# Design review: a minibinder against sigma 54 modulation protein

The target is the sigma 54 modulation protein / S30EA ribosomal protein from Planctomycetaceae.

Target sequence: MTITFTDRNQLLTHQLKQLCERRLEYALSRFQSMIKSIEFSVSDLNGPRGGIDKACRVRIRHRTGHVIVNHKHEDLAVCISKIAEKASRALSRKRSRSQKFNRTRHTDLIET

Starting binder sequence: MSLFEEFDRRMNEFYERNYARLKSSYYIYIDDDGTITLVTDDDEEEVLDLSDPDEAFEKFRRLLLQ

Folding the sequences together gives this model.
Amino acid sequence: MTITFTDRNQLLTHQLKQLCERRLEYALSRFQSMIKSIEFSVSDLNGPRGGIDKACRVRIRHRTGHVIVNHKHEDLAVCISKIAEKASRALSRKRSRSQKFNRTRHTDLIET
Amino acid sequence: MSLFEEFDRRMNEFYERNYARLKSSYYIYIDDDGTITLVTDDDEEEVLDLSDPDEAFEKFRRLLLQ
């Protein structure tokens, strides 16, 4: 699974990029066959003054659409973890909707 | 330069410029039928209709404001 990084302010260390790859791979592995690309970007919301918040964003291109997740936090490791969690939730919601359309709800009489 | 890509650019610019007043996160998913769903921190969920992009953006703004 290949992640493209956009980091205009050079906020992502090598270790943070590796963390991002690990968290997204773990969170998204069950969807891997449906994922075409993953783009991760980060920006400093406070600019040169410094401050507490960073904006992180992931865009996942999917076979049947795509998912965008945004999260802001002062700690990049927290942003990465939250983005991975919410990306997994977004893809789970897409899968559930797709299963409804593909399978008729007349299975009430079918055995477990 | 799709309608969604232009709308997404608009959302992202607003989010970055107003971050202190906005919820900590949001996510959007687009289904293959073109349905766009916005979800915020508190699991509020709304469908966005880009046939009227100004109305859709006002809904986005309202959902993201704390």

Every structure described here, and every gain, loss or tie, is a computational estimate rather than a measurement.

## The binder's first strand and its surroundings

The variant combining L22W and D31Q scores far below the starting design, which remains the running best. Binder loop residue 22 keeps its backbone hydrogen bond to target Lys72. On the binder's first strand, Asp31 forms salt bridges with target Lys94 and Arg97, whereas neutral Gln31 only rests against Arg97. Binder Tyr15 also loses contact with target Lys72. The missing charge is a plausible cause, but the two mutations are not tested separately.

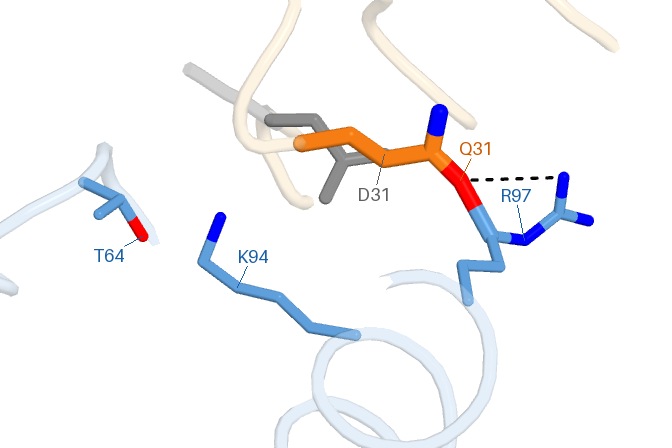
D31Q, with the old side chain in gray, the new one in orange, and target Thr64, Lys94 and Arg97 in blue. Throughout, dashed lines are the polar contacts of just the one model drawn; the text follows the consensus of the predictions, so the two can differ.

Y27T scores above the starting design and becomes the running best. On the same strand, Tyr27 lies against target Val69, Lys86 and Ala90 and hydrogen-bonds to Arg93, while Thr27 touches only Val69. The contacts do not explain the gain. Threonine's branched side chain favors strands, and it may fit more easily beside the target's helix.

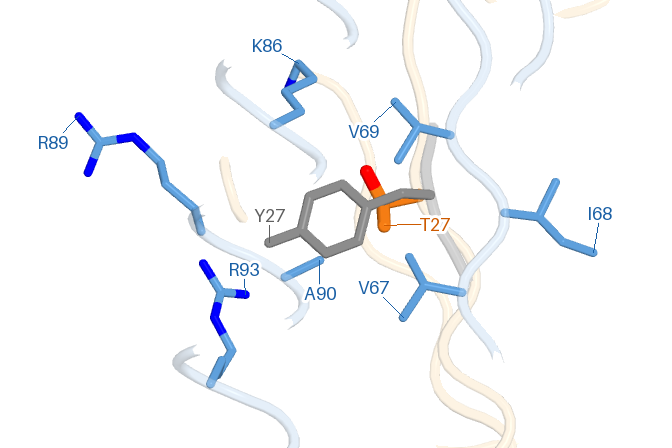
Y27T beside target Val69, Lys86, Ala90 and Arg93.

Pairing Y15T with the reversal T27Y scores far below the running best, so Thr27 stays. Binder Tyr27 again reaches target Ala90 and Arg93. On the binder's first helix, Thr15 hydrogen-bonds to target Arg57 but gives up the ring that lay against Asn70. Undoing the earlier gain probably explains part of the drop, and its size suggests that losing Tyr15 adds a cost.

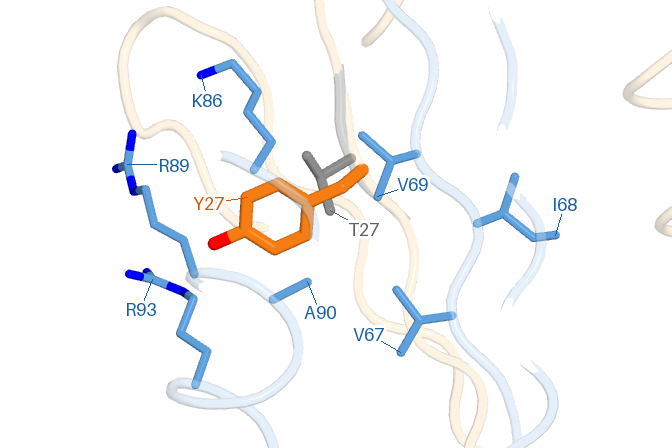
T27Y among target Val69, Ala90 and Arg93.

D31Y scores below the running best and is dropped. Tyrosine only grazes target Thr64, Gly65 and Lys94, where aspartate paired with Lys94 and Arg97. The backbone of binder Ile30 also loses its hydrogen bond to target Lys94. This single mutation supports the inference that the basic patch prefers an acidic partner.

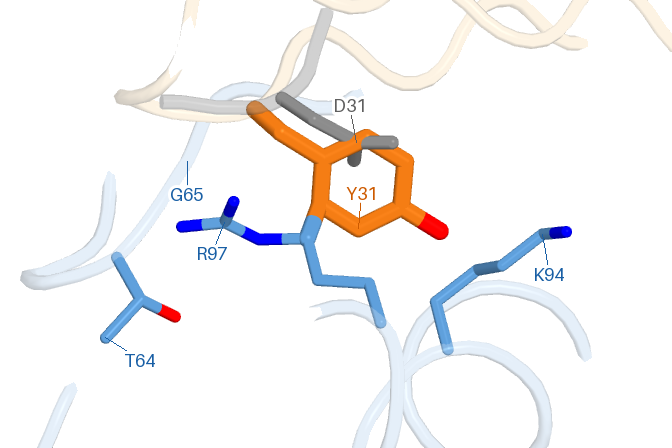
D31Y with target Thr64, Gly65, Lys94 and Arg97.

With D31E, the design scores level with the running best, and Asp31 is retained. The longer glutamate keeps the salt bridge to target Lys94 but loses the one to Arg97. Pairing with Lys94 may be enough, although a new bridge from binder Glu5 to target Arg59 could be compensating.

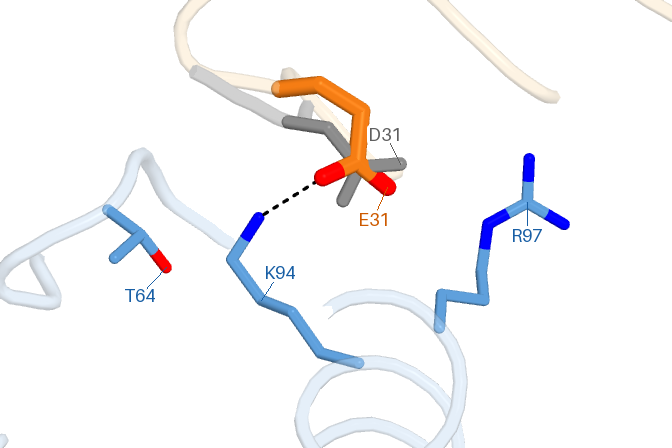
D31E near target Thr64, Lys94 and Arg97.

## The first helix, its loop and the adjoining strand

S24D scores above the running best and is carried forward. This binder residue sits in the loop just before the first strand, with its backbone hydrogen-bonded to that of target Lys72. Aspartate preserves the bond, adds a salt bridge to the same lysine, and bonds through its backbone to target His71. These additions probably account for the gain, which comes even as binder Asp31 loses its bridge to target Arg97.

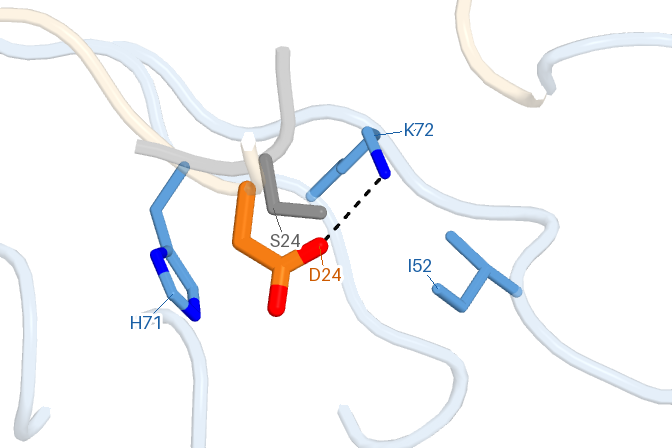
S24D alongside target Ile52, His71 and Lys72.

The D8E variant ties with the running best and is not adopted. The acid on the binder's first helix switches its salt bridge from target Arg57 to Arg59, while binder Asn12 picks up a hydrogen bond to Arg57. Exchanging one neighboring arginine for another appears to be an even trade.

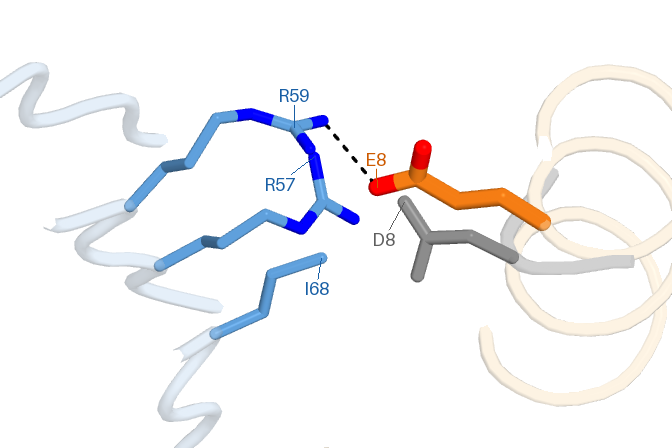
D8E with target Arg57, Arg59 and Ile68.

K23F scores below the running best, leaving Lys23 in the binder's loop. Either side chain only brushes target Lys72. Other contacts rearrange: binder Tyr15 and Tyr19 stop packing against that lysine, while binder Asp8 gains a bridge to target Arg59. The cause is unclear, but a hydrophobic ring with little to bury itself against may suit this loop poorly.

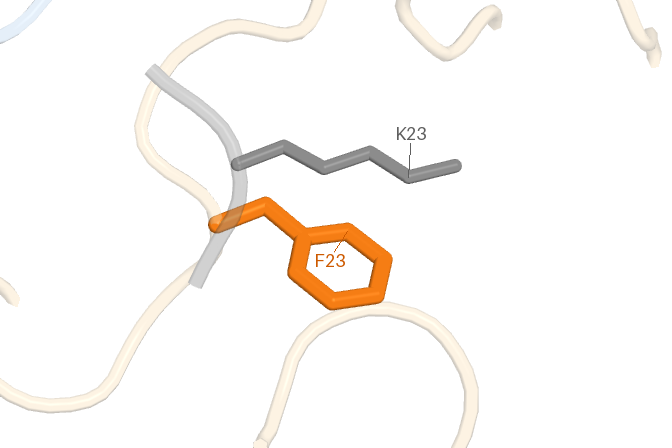
K23F, with no target residue near enough to be drawn.

Together, Y19L and I30L score above the running best, and both are kept. On the binder's helix, Leu19 retains the contact with target Leu45 and the backbone bond to Lys72, but its side chain now meets Ala55 in place of Lys72. On the strand, Leu30 keeps its backbone pairing and packing with target His66 and also reaches Ile68. Better matching of nonpolar surfaces is a likely reason, though neither mutation can be credited alone.

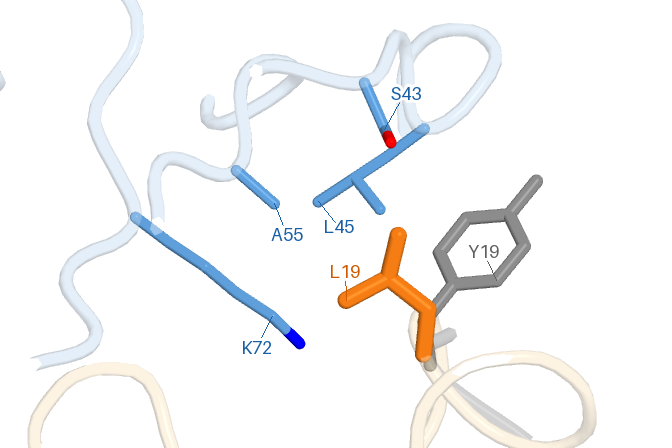
Y19L, with the old binder laid onto the new pose, beside target Ser43, Leu45, Ala55 and Lys72.

D31E, made on this new background, scores about the same as the running best. As before, glutamate pairs with target Lys94 and lets go of Arg97, this time with no compensating contacts elsewhere. Asp31 stays, but the bridge to Arg97 looks dispensable.

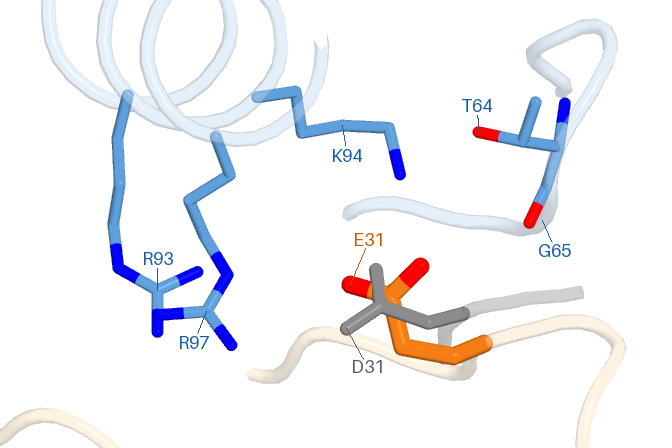
D31E among target Thr64, Arg93, Lys94 and Arg97.

F4M scores above the running best and takes its place. Neither phenylalanine nor methionine at this early helix position makes a lasting contact with the target in this background. Farther along the helix, however, binder Met11 now settles against target Ile68. The benefit may be indirect, with the flexible methionine letting the helix sit differently.

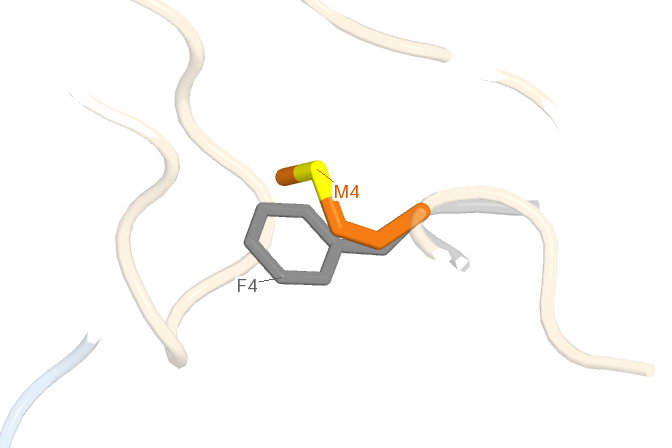
F4M, with no target residue within drawing range.

The combination of L22T and D24S scores on a par with the running best and is not carried forward. Binder Ser24 keeps the backbone pairing with target Lys72 but loses the packing that aspartate makes there. Binder Thr22 adds a side-chain hydrogen bond to that lysine on top of its backbone bond. Since S24D helped earlier, Thr22 may offset its reversal, or Asp24 may matter less now that it forms no salt bridge.

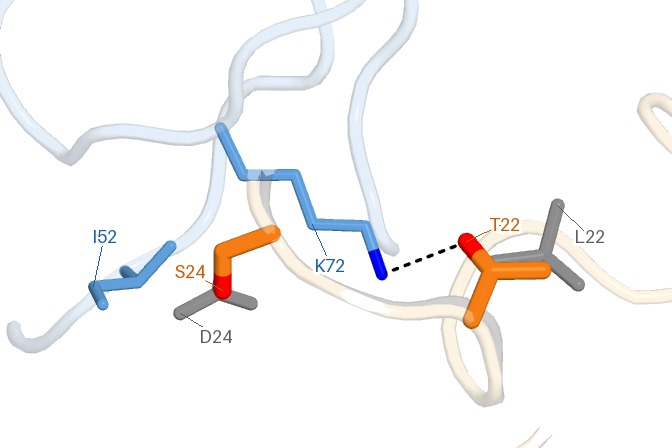
D24S and L22T near target Ile52 and Lys72.

## The edges of the interface

Q66L scores neither above nor below the running best, so Gln66 remains. The glutamine at the binder's C-terminus only skims target Lys72, and leucine makes no stable contact. Binder Ala20 loses its backbone bond to that lysine at no evident cost. The terminus seems to contribute little.

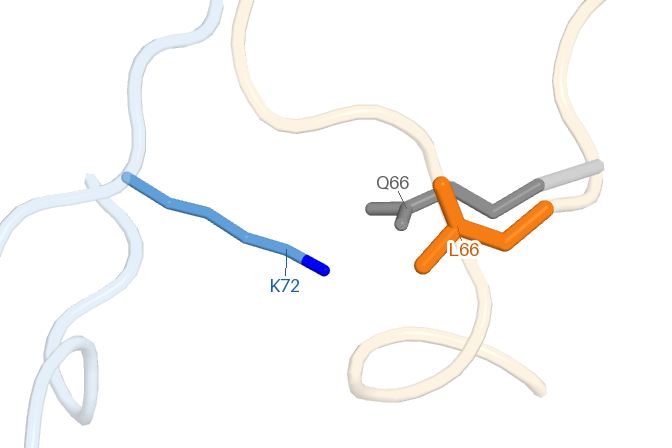
Q66L shown with target Lys72.

For D32S the result is a tie, and the running best keeps Asp32. In the loop after the binder's first strand, both residues lie against target Thr64 and pair with it backbone to backbone. Serine adds a side-chain hydrogen bond to the Thr64 backbone without benefit, suggesting that the shared contacts matter more than the charge.

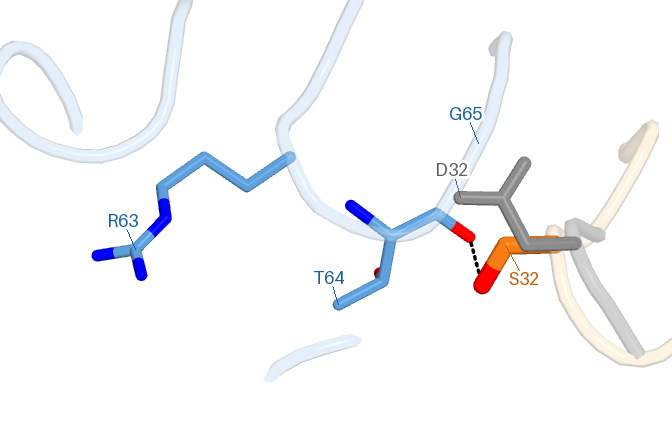
D32S next to target Arg63, Thr64 and Gly65.

E45R scores level with the running best and is not kept. On the binder's third strand, Glu45 forms a salt bridge with target Arg93. Arginine lies against that residue despite their like charges, and binder Tyr29 loses its own contact with it. Tolerance of a charge reversal suggests that this salt bridge adds little to predicted binding.

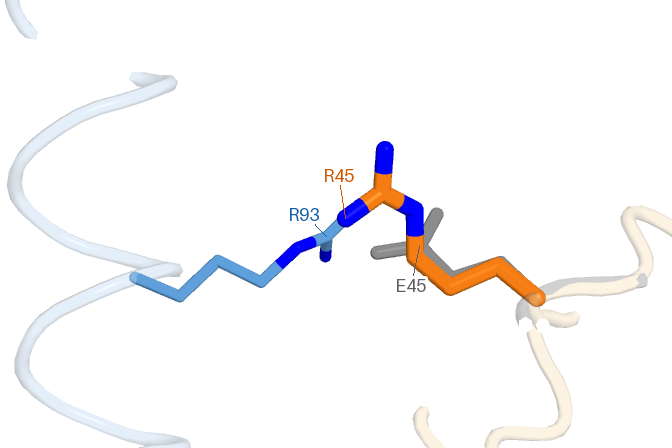
E45R shown with target Arg93.

## The helix face and the loop after the first strand

L19H scores about even with the running best, which retains Leu19. Histidine keeps the contact with target Leu45 and the backbone bond to Lys72, while trading Ala55 for Ser43. Binder Ser25 also gains a hydrogen bond to target Lys86. Position 19 apparently does not require a purely nonpolar side chain.

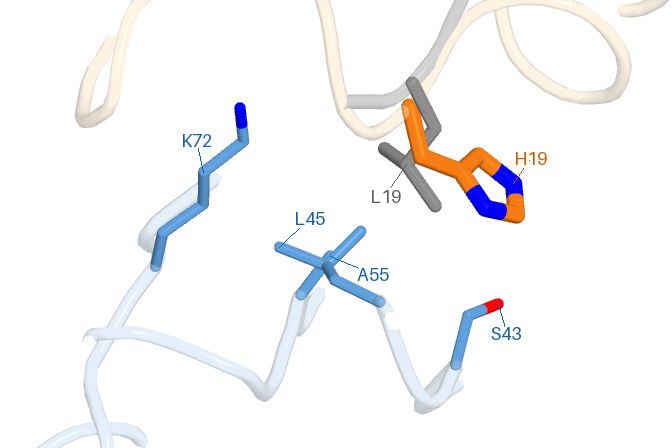
L19H amid target Ser43, Leu45, Ala55 and Lys72.

A variant carrying D32N and E45D matches the running best, and neither mutation is adopted. Binder Asn32 preserves the contacts with target Thr64 and adds a hydrogen bond to the backbone of Arg63. The shorter binder Asp45 still pairs with target Arg93. This agrees with the tolerance already seen at both positions.

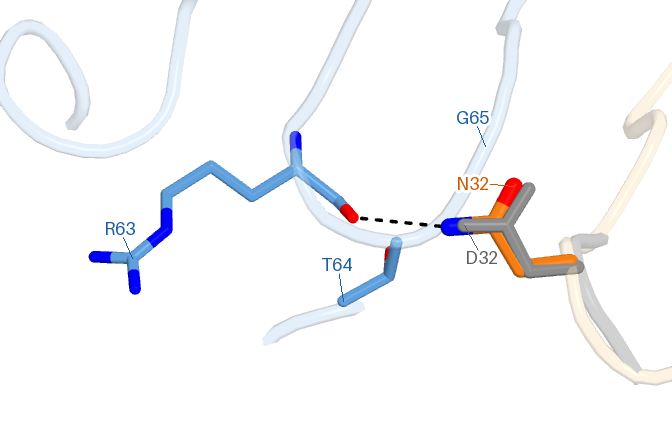
D32N beside target Arg63, Thr64 and Gly65.

Y15R with L19Q scores far below the running best and is discarded. Binder Arg15 puts a positive charge against target Arg57, where the tyrosine ring rested, and binder Gln19 keeps target Leu45 but loses Ala55. Along the helix, Met11 leaves target Ile68, and Asn12 loses its hydrogen bonds to target Arg57 and Arg59. Because L19H gave up Ala55 harmlessly, repulsion at position 15 is the likelier cause, though this variant does not isolate it.

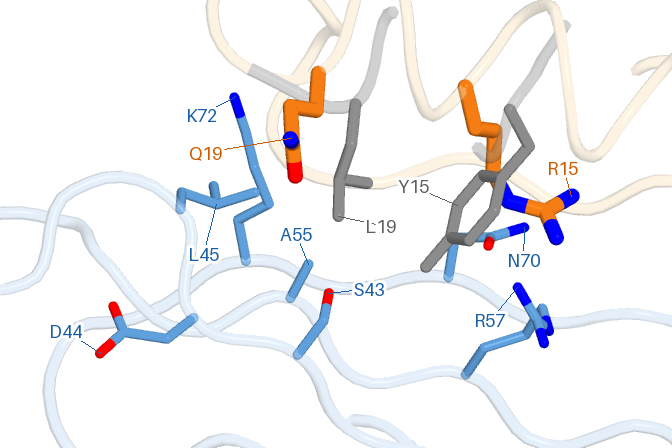
L19Q and Y15R with target Leu45, Ala55, Arg57, Asn70 and Lys72.

## The interface as a whole

The best design overall carries F4M, Y19L, S24D, Y27T and I30L. It scores far above the starting design, and its interface is predicted with confidence.

Final binder sequence: MSLMEEFDRRMNEFYERNLARLKDSYTIYLDDDGTITLVTDDDEEEVLDLSDPDEAFEKFRRLLLQ

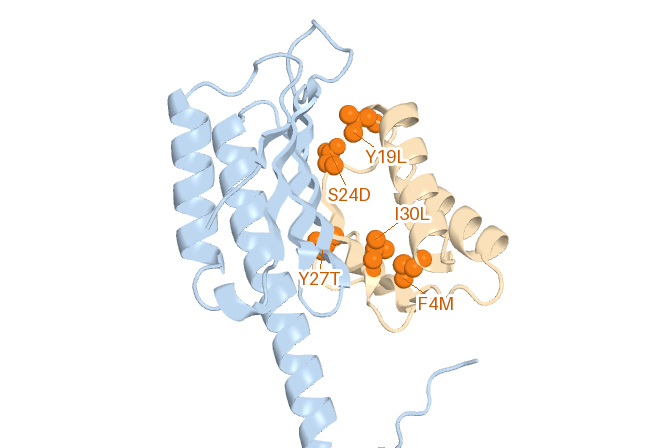
The whole final complex, with the target in pale blue, the binder in pale orange, and side chains that differ from the start as orange spheres.

The predictions favor a binder that extends the target's sheet. The backbones of binder residues 24, 26, 28, 30 and 32 pair with target Lys72, Asn70, Ile68, His66 and Thr64, respectively. Along this stretch, threonine is preferred to tyrosine at 27, and position 31 favors an acid, aspartate or glutamate, that reaches target Lys94. Aspartate suits 24, although serine does as well when accompanied by Thr22.

On the binder's helix, the favored arrangement puts Tyr15 against target Arg57, leucine or histidine at 19 against target Leu45, and Met11 against target Ile68, apparently helped by methionine at 4. The gain with Leu19 is seen only together with Leu30. Binder positions 8, 32, 45 and 66 tolerate the mutations tried, and extra hydrogen bonds at 32 bring no advantage.

The predictions argue against removing the acid at binder position 31 or placing phenylalanine at 23. Replacing Tyr15 with a small or positively charged residue also looks unfavorable, though that evidence comes only from paired mutations.